# Side-chain replacements in a nanobody directed at Csx16

The surface of the CRISPR-associated protein Csx16 considered here poses a problem of mixed chemistry. Its strands, loops and short helical segment place acidic and basic side chains beside amides and a few hydrophobic groups. A binder must compensate for the water it displaces from the polar groups while still fitting closely around them.

The target sequence was: MTTWLVTRHPGALAWLQSQGFREVRHVPHLDPKLVKPDDAVVGTLPLHLAAEVCGKGARFLGLSIDVPAELRGRELTSDELVQLGARLEQYEVQTAPANERPGGAGLDESPGSQDATSRWSDE

The starting nanobody (VHH) sequence was: QVQLVESGGALVQPGGSLRLSCAASGFTVSGQQSRWYRQAPGKEREWVAGMGPSGRLTSYEDSVKGRFTISRDDARNTVYLQMNSLKPEDTAVYYCNVANVYEYWGQGTQVTVSS

The two are predicted to dock like this:
Amino acid sequence: MTTWLVTRHPGALAWLQSQGFREVRHVPHLDPKLVKPDDAVVGTLPLHLAAEVCGKGARFLGLSIDVPAELRGRELTSDELVQLGARLEQYEVQTAPANERPGGAGLDESPGSQDATSRWSDE
Amino acid sequence: QVQLVESGGALVQPGGSLRLSCAASGFTVSGQQSRWYRQAPGKEREWVAGMGPSGRLTSYEDSVKGRFTISRDDARNTVYLQMNSLKPEDTAVYYCNVANVYEYWGQGTQVTVSS
Repeated sequence: MTTWLVTRHPGALAWLQSQGFREVRHVPHLDPKLVKPDDAVVGTLPLHLAAEVCGKGARFLGLSIDVPAELRGRELTSDELVQLGARLEQYEVQTAPANERPGGAGLDESPGSQDATSRWSDE
Repeated sequence: QVQLVESGGALVQPGGSLRLSCAASGFTVSGQQSRWYRQAPGKEREWVAGMGPSGRLTSYEDSVKGRFTISRDDARNTVYLQMNSLKPEDTAVYYCNVANVYEYWGQGTQVTVSS
């Protein structure tokens, strides 16, 4: 049973380490093949990895922070994360079936079901 | 007072069925991850089945897939494990686990599959 702390941000890592988890391994990037069903994954993940982790039966605890627009993109310290209401929330993520469009025809009838993609989002 | 209490363990013949219950008090199982584990004598505890916080995602260890079903009754605050087509290798103490940031464990219920 392993608790995976997943972040590339030093302030987030310090904050997560202060939460009292046991049997912890920190990684900046999660290899989902190493995750077992009785593991916990804590931090931030791209949606497709979060869906894979949840689909294996592991817990996903997302780090949630209410970051004002003027602070976005900045490295935040652990103390700043506390001040911004950093908390852990349990999430269940799964990929939706992509075989039908809701409500039938009425939108673009283009072939292919390409959505606005987040495949480049990994933070 | 937080507590998980398993029940329904019994002695059954191979091919039989059992339904295990895990009643929670002092907290709500809805919105939390529910899991069943088992431990045979002389073996490490192993994960058997899991259910995500919404109850929509379920997962199973390969050897029980198709035979066991995890479910949850939110009105009764209870998690279940339906076990069908039981085999002697299913003999173990079965443990309920409910988790989010913290984990809660029951004391276990004995299942014995023997002729």

All structures and outcomes described here were predicted by computation, and none was measured. Residues are numbered sequentially along each chain, not by an antibody convention. A script chose the replacements, which fell in the binder's three complementarity-determining regions (CDRs). Each trial was made on, and compared with, the best design so far, called the working design. Initially this was the starting nanobody, which could not be placed reliably on the target.

## 1. Arg35Met + Pro53Val + Glu103Asp

Here Arg35Met + Pro53Val + Glu103Asp lowered predicted binding. The replacements removed a positive charge from CDR1, freed the CDR2 backbone from a proline ring and shortened an acid in CDR3. Neither design had a dependable pose, so contacts could not explain the loss.

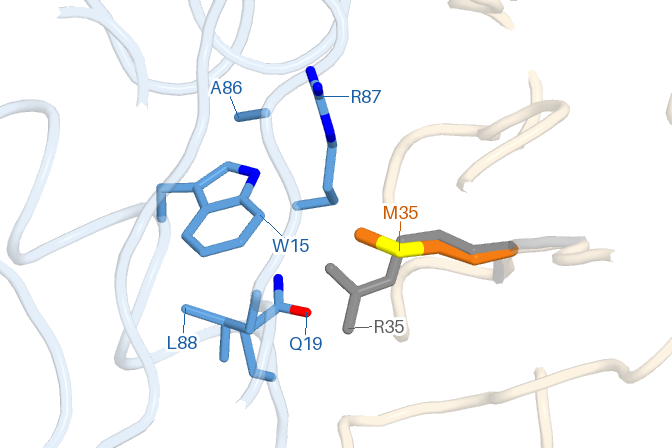
Arg35Met near target Trp15, Gln19 and Arg87, with the old binder laid onto the new pose; in close-ups the old side chain is gray, the new one orange and target residues blue. Throughout, dashed lines are the polar contacts of just the one model drawn; a bond that most other predictions lack is treated as absent in the text.

## 2. Gln32Arg + Pro53Trp

The computed change in binding for Gln32Arg + Pro53Trp was a decrease. A cation in CDR1 and a bulky aromatic ring in CDR2 left the binder's placement uncertain, and the starting sequence was retained.

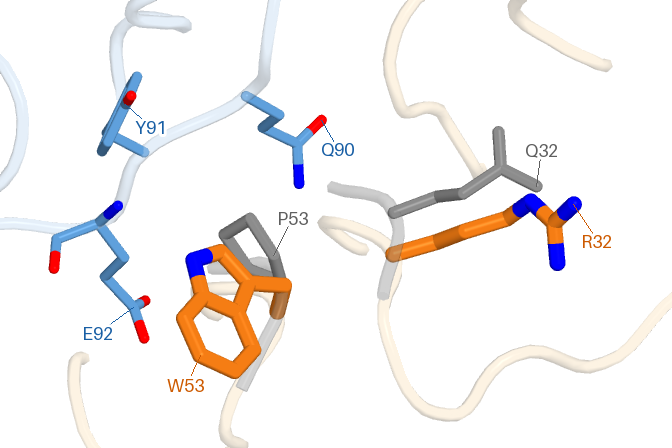
Gln32Arg and Pro53Trp beside target Gln90, Tyr91 and Glu92.

## 3. Gln33Tyr + Pro53Leu + Arg56Ser

Against the target, the Gln33Tyr + Pro53Leu + Arg56Ser variant was predicted to perform worse than the working design. It added hydrophobic bulk to CDR1 and CDR2 and removed a CDR2 charge, without settling into a pose. Like the preceding variants it lacked binder Pro53, suggesting that the ring helped shape the loop, although other replacements always accompanied its removal.

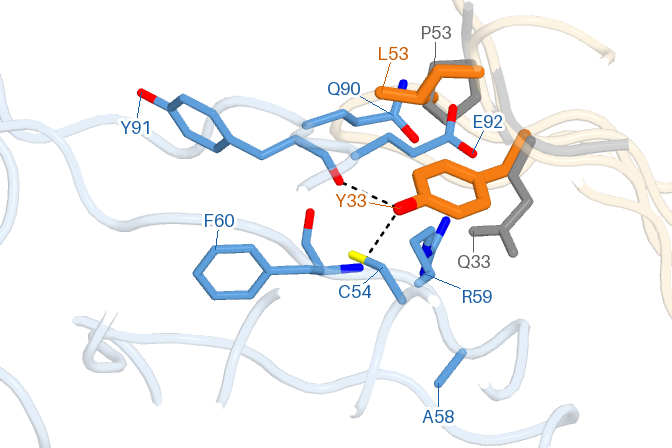
Gln33Tyr and Pro53Leu with target residues including Arg59, Phe60, Gln90 and Glu92.

## 4. Gly31Asn + Asn100Thr

With Gly31Asn + Asn100Thr, the binder was predicted to hold the target about as firmly as before. An added amide in CDR1 and a small, branched hydroxyl side chain in CDR3 left its orientation unresolved. Neither was carried forward.

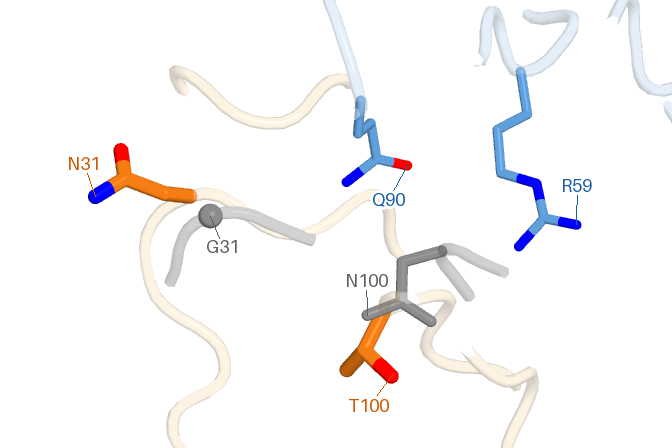
Gly31Asn and Asn100Thr near target Arg59 and Gln90.

## 5. Gly52Lys + Arg56His

Here Gly52Lys + Arg56His reduced modelled binding. Within CDR2, a long cationic side chain replaced glycine, and a largely neutral ring replaced arginine. There were no trustworthy contacts to interpret, and the starting sequence remained the working design.

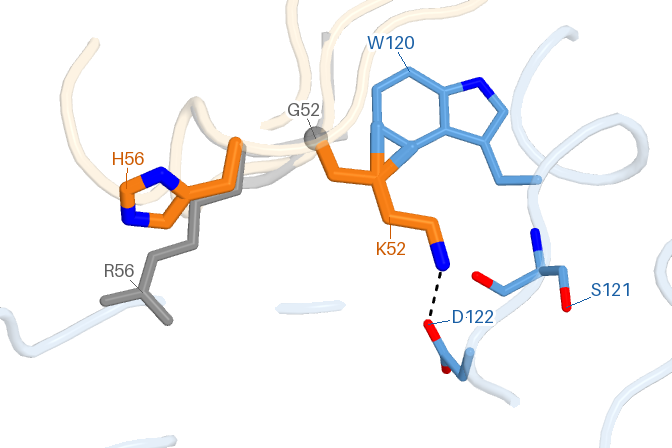
Gly52Lys and Arg56His near target Trp120, Ser121 and Asp122, with the old binder laid onto the new pose.

## 6. Gly52Ser

The predicted change in binding for Gly52Ser was a large increase. The previously unplaced binder now took a defined pose, in which its CDR2 Ser52 formed a hydrogen bond with target Glu92. A serine hydroxyl can donate to a carboxylate while occupying little room, and replacing glycine may also have steadied the loop. Because it was made alone, this replacement accounted for the gain, and the variant became the working design.

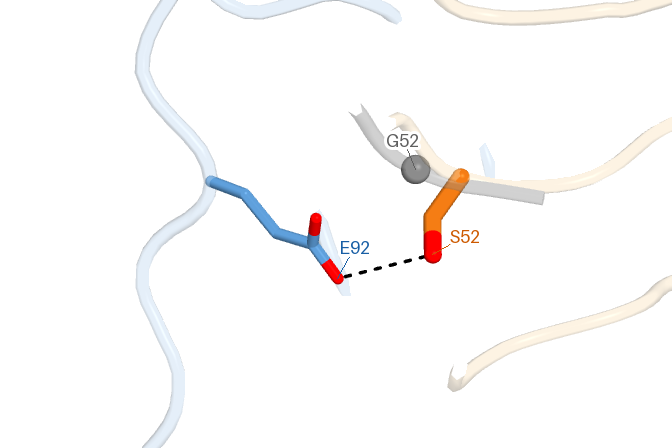
Gly52Ser beside target Glu92.

## 7. Ser52Asp + Leu57Thr + Asn100Tyr

The Ser52Asp + Leu57Thr + Asn100Tyr variant performed far worse in prediction than the working design. Beforehand, binder Ser52 had bonded to target Glu92, and binder Leu57 had rested against target Gly55. In CDR3, Asn100 had made a backbone hydrogen bond with target Arg59 and a further hydrogen bond with target Gln90. The variant lost this pose and was discarded. Aspartate would be expected to repel Glu92, but the other replacements may have contributed.

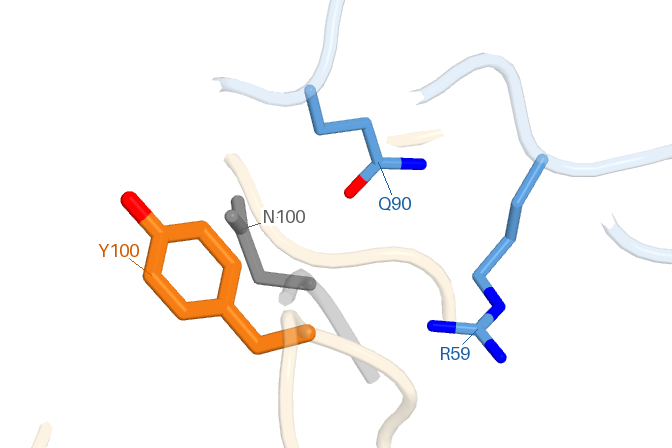
Asn100Tyr near target Arg59 and Gln90, with the variant laid onto the earlier design's pose.

## 8. Ser54Pro + Arg56Lys

With Ser54Pro + Arg56Lys, the modelled binder held the target far less firmly. Its CDR2 Ser54 had hydrogen-bonded to target Glu92 through both backbone and side chain, whereas its Arg56 had only grazed target Glu92 and Gln94. Proline has neither a backbone NH nor a hydroxyl, which plausibly explained why no reliable pose remained, though the lysine's effect was not isolated.

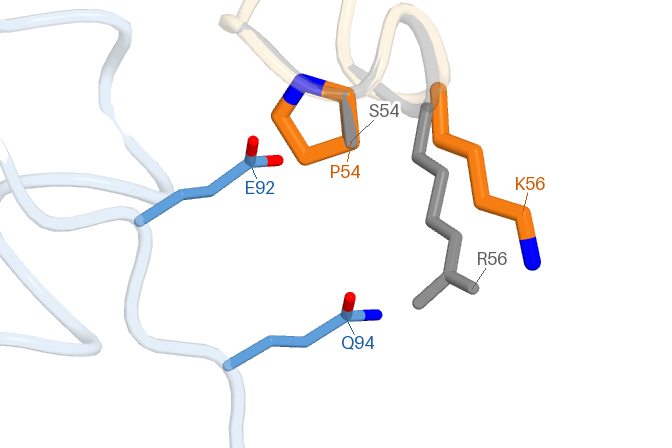
Ser54Pro and Arg56Lys near target Glu92 and Gln94, with the variant laid onto the earlier design's pose.

## 9. Leu57Met + Asn100Tyr + Val101Met

Here Leu57Met + Asn100Tyr + Val101Met sharply lowered predicted binding. Flexible methionines replaced the branched side chains that had lain against target Gly55 and Leu88, respectively, and a large ring replaced the amide bonded to target Gln90. The binder's placement became uncertain. Enlarging adjacent CDR3 residues may have crowded the loop away from the target's strands.

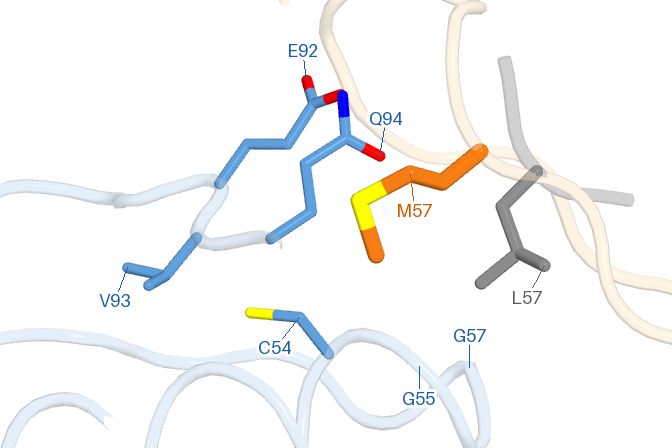
Leu57Met with target residues including Cys54, Gly55, Gly57 and Glu92.

## 10. Ser54Val + Ser59Asn + Val101Leu

The computed effect of Ser54Val + Ser59Asn + Val101Leu was a large decrease in binding. Valine removed a hydroxyl that had bonded to target Glu92, and leucine lengthened the side chain adjoining target Leu88. Binder Ser59, in CDR2, had made only glancing contact with target Gly57. With no dependable pose for the variant, the loss could not be apportioned, and the working design still carried only Gly52Ser.

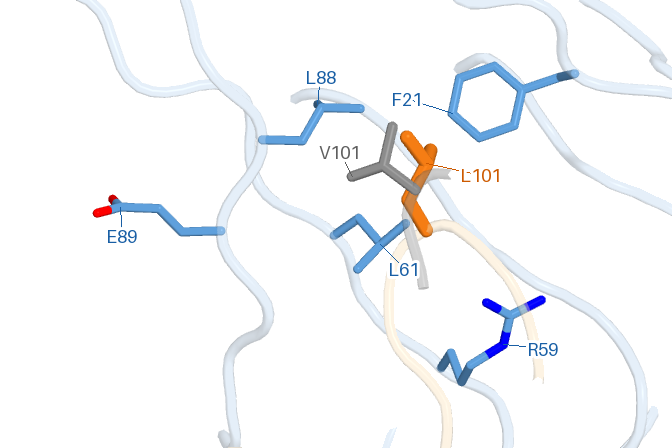
Val101Leu with target residues including Phe21, Leu61 and Leu88.

## 11. Leu57Ile + Ser59Lys

Against the target, the Leu57Ile + Ser59Lys variant was predicted to outperform the working design. Where leucine had pressed on target Gly55, isoleucine only brushed target Cys54, Gly55, Gly57 and Glu92. The new lysine reached farther than serine had, lying against target Pro37 and Lys56 and hydrogen-bonding to the backbone of target Gly55. Its hydrocarbon stem and terminal amine suited that mixture of nonpolar surface and carbonyl oxygen, although the gain belonged to the pair. Both replacements entered the working design.

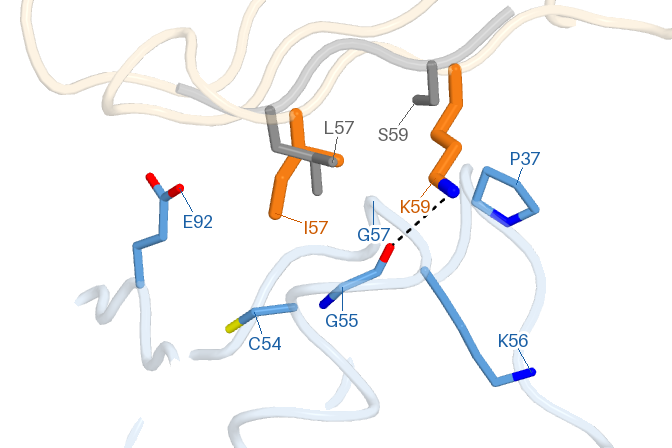
Leu57Ile and Ser59Lys with target residues including Pro37, Gly55, Lys56 and Gly57.

## 12. Val101Tyr

With Val101Tyr, the binder was predicted to hold the target far less firmly. Its CDR3 valine had nestled against target Leu88, whereas the tyrosine variant could not be placed with confidence. This single replacement suggested that the site accommodated a compact aliphatic group much more readily than a long, polar-tipped ring, consistent with the losses in combinations containing methionine or leucine here. Valine was retained.

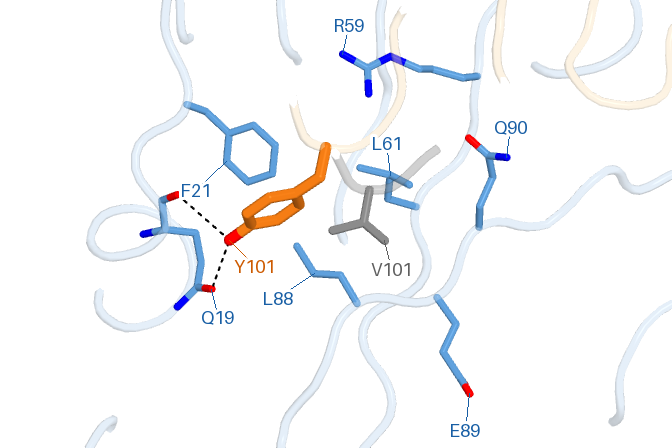
Val101Tyr with target residues including Phe21, Arg59, Leu61 and Leu88.

## 13. Ser54Arg + Asn100Ile

Here Ser54Arg + Asn100Ile greatly reduced modelled binding. Binder Ser54 had bonded to target Glu92, while binder Asn100 had made its backbone bond to target Arg59 and leaned on target Gln90. No defined pose survived. Arginine complements glutamate in charge, but may have been too long to reproduce serine's close geometry. Branched isoleucine could equally have disturbed CDR3.

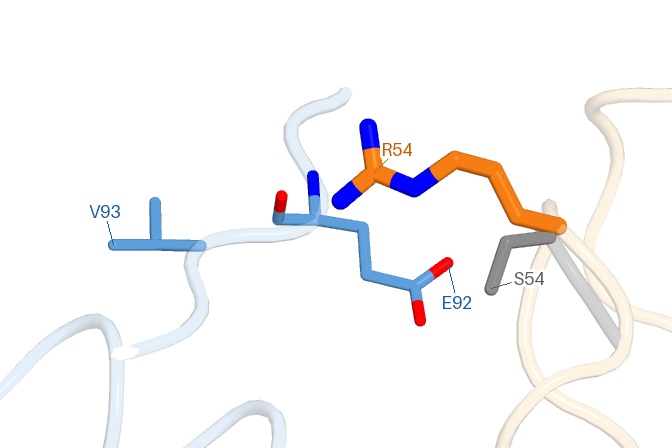
Ser54Arg near target Glu92 and Val93, with the variant laid onto the earlier design's pose.

## 14. Ser52Arg + Ser54Arg + Ile57Ser

The predicted change for Ser52Arg + Ser54Arg + Ile57Ser was a steep fall in binding. Both CDR2 hydroxyls directed at target Glu92 were removed, along with the isoleucine near target Gly55, and the pose became unreliable. Added positive charge apparently could not substitute for small, well-placed donors in this combination. The working design was unchanged.

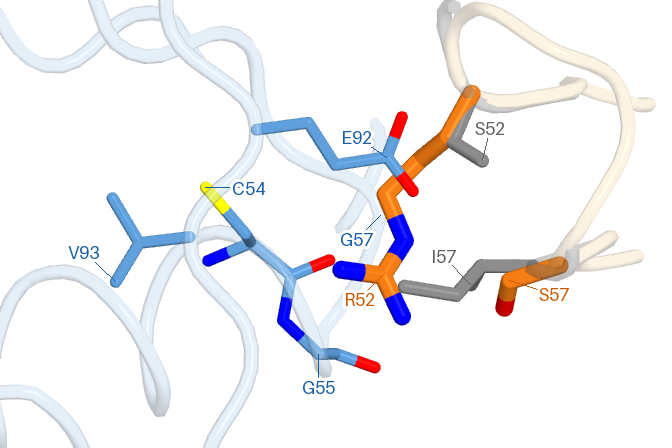
Ser52Arg and Ile57Ser near target Gly55, Gly57 and Glu92, with the variant laid onto the earlier design's pose.

## 15. Gln33Asn + Lys59Ser

The Gln33Asn + Lys59Ser variant was predicted to perform far worse than the working design. In CDR1, Gln33 had hydrogen-bonded to the backbone of target Gly57. The shorter asparagine bonded to target Gln90 instead, while staying against target Arg59. Serine at binder position 59 still touched target Pro37 but lost lysine's contacts with target Gly55 and Lys56. Elsewhere, binder Glu103 ceased to lie against target Arg59. These losses may have acted together, and neither replacement was kept.

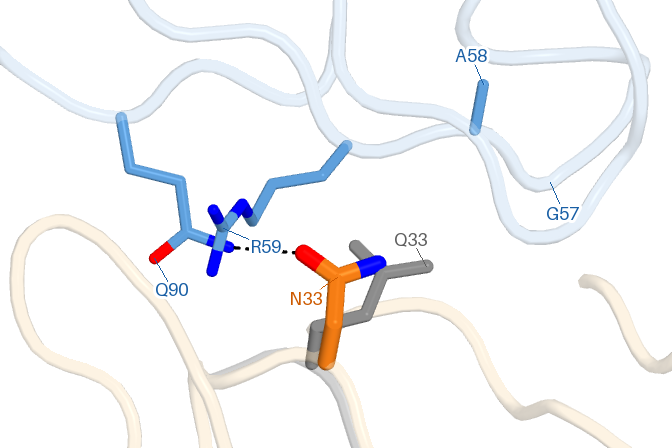
Gln33Asn near target Gly57, Ala58, Arg59 and Gln90.

## 16. Gly31Ser + Asn100Glu

With Gly31Ser + Asn100Glu, the binder's computed hold on the target was much weaker. Its Gly31 had scarcely reached target Gln90, whereas its Asn100 had sat against that residue and bonded through the backbone to target Arg59. The variant had no secure placement and was set aside. Glutamate's extra length may have fitted poorly, or CDR1 may have needed glycine's flexibility.

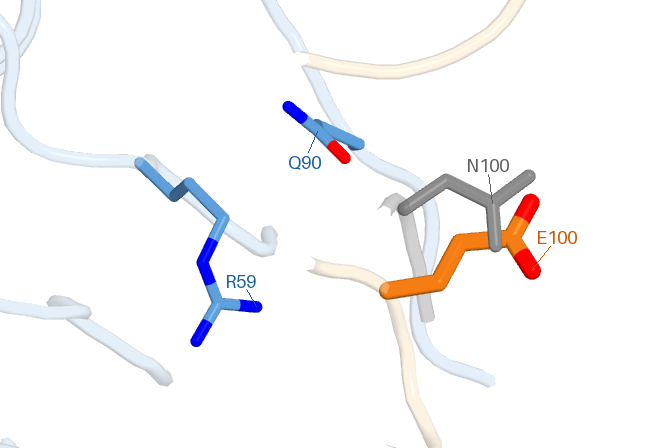
Asn100Glu near target Arg59 and Gln90.

## 17. Lys59Pro

Here Lys59Pro kept predicted binding roughly steady. Proline gave up the hydrogen bond to target Gly55 and the contact with target Lys56, but its ring lay against target Pro37 and Gly57. Nonpolar contact therefore seemed able to stand in for lysine's charge and hydrogen bond. The working design kept lysine.

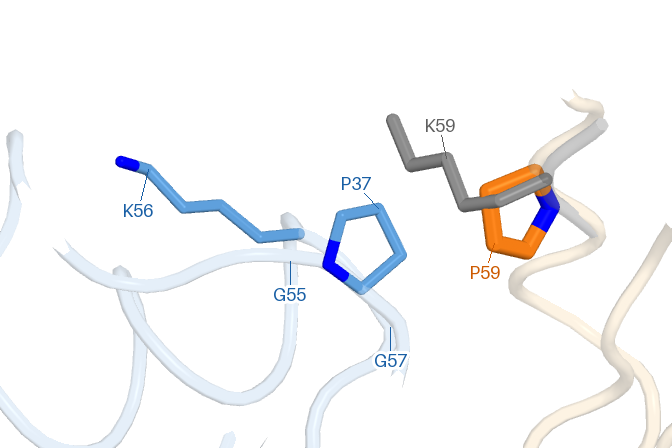
Lys59Pro near target Pro37, Gly55, Lys56 and Gly57.

## 18. Gln33Thr + Asn100Asp + Tyr102Arg

The modelled change in binding for Gln33Thr + Asn100Asp + Tyr102Arg was an increase. Threonine exchanged glutamine's contacts with target Gly57 and Arg59 for a hydrogen bond to target Gln90. Asparagine had gained the same partner in trial 15, so that bond alone did not explain the result. Aspartate, nearly identical to asparagine in shape, preserved the backbone bond to target Arg59 and the contact with Gln90, and its charge may have suited the nearby arginine. Binder Arg102 only skimmed target Arg59, where tyrosine had made no persistent contact.

Meanwhile, the unchanged binder Arg35 gained hydrogen bonds to the backbone of target Pro37 and Asp39 and contact with target Asp38, suggesting a small shift in seating. All three replacements were kept, with none individually credited.

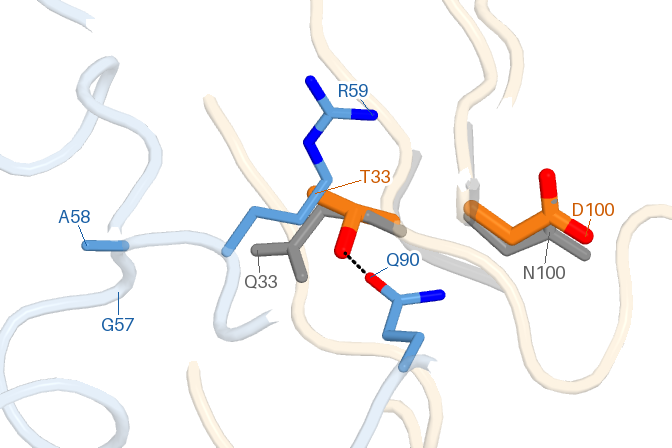
Gln33Thr and Asn100Asp near target Gly57, Ala58, Arg59 and Gln90.

## The resulting design and the target's preferences

The best design overall came from trial 18: QVQLVESGGALVQPGGSLRLSCAASGFTVSGQTSRWYRQAPGKEREWVAGMSPSGRITKYEDSVKGRFTISRDDARNTVYLQMNSLKPEDTAVYYCNVADVREYWGQGTQVTVSS

It carried Gln33Thr + Gly52Ser + Leu57Ile + Ser59Lys + Asn100Asp + Tyr102Arg, had a confidently modelled interface and was predicted to bind far better than the starting nanobody.

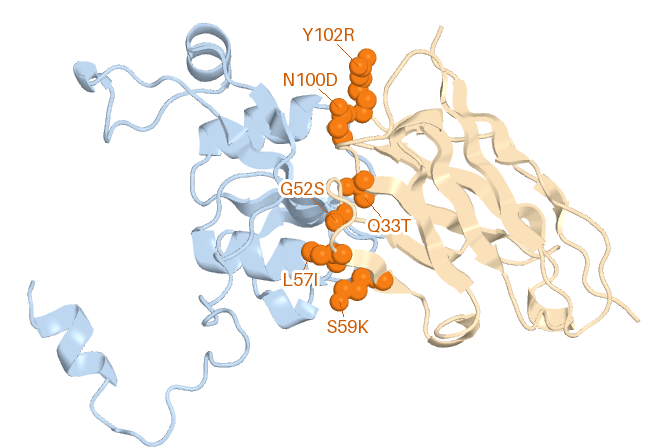
The whole final complex, with the target pale blue, the binder pale orange and side chains that differ from the start shown as orange spheres.

Above all, the predictions favored small hydrogen-bond donors around target Glu92. Binder Ser52 had the most direct support, and every variant lacking Ser54 fared far worse. In the final CDR2, Pro53 lay against target Gln90 and Glu92, while Arg56 formed a salt bridge with Glu92 and a hydrogen bond with target Gln94. Binder position 57 suited a branched aliphatic residue against target Gly55, and position 59 accepted lysine or proline against target Pro37.

Along the target's strands, the predictions favored a compact CDR3. Binder Ala99 and Asp100 made backbone hydrogen bonds with target Gln90 and Arg59, respectively, and asparagine also served at position 100. Binder Val101 met target Leu88, and binder Glu103 paired with the charge of target Arg59. CDR1 supplied polar partners, Thr33 for target Gln90 and Arg35 for the backbone of target residues 37 to 39, though Arg35 also lay near the like charge of target Arg59. Framework aromatics completed the interface, with Tyr37 and Trp105 on target Met1 and Trp47 on target Pro37 and Asp38.

The predictions disfavored tyrosine at binder position 101 most clearly. On the weaker evidence of combined replacements, they also argued against other enlargements there, charged residues at 52, removal of Pro53 or Ser54, and tyrosine, isoleucine or glutamate at 100.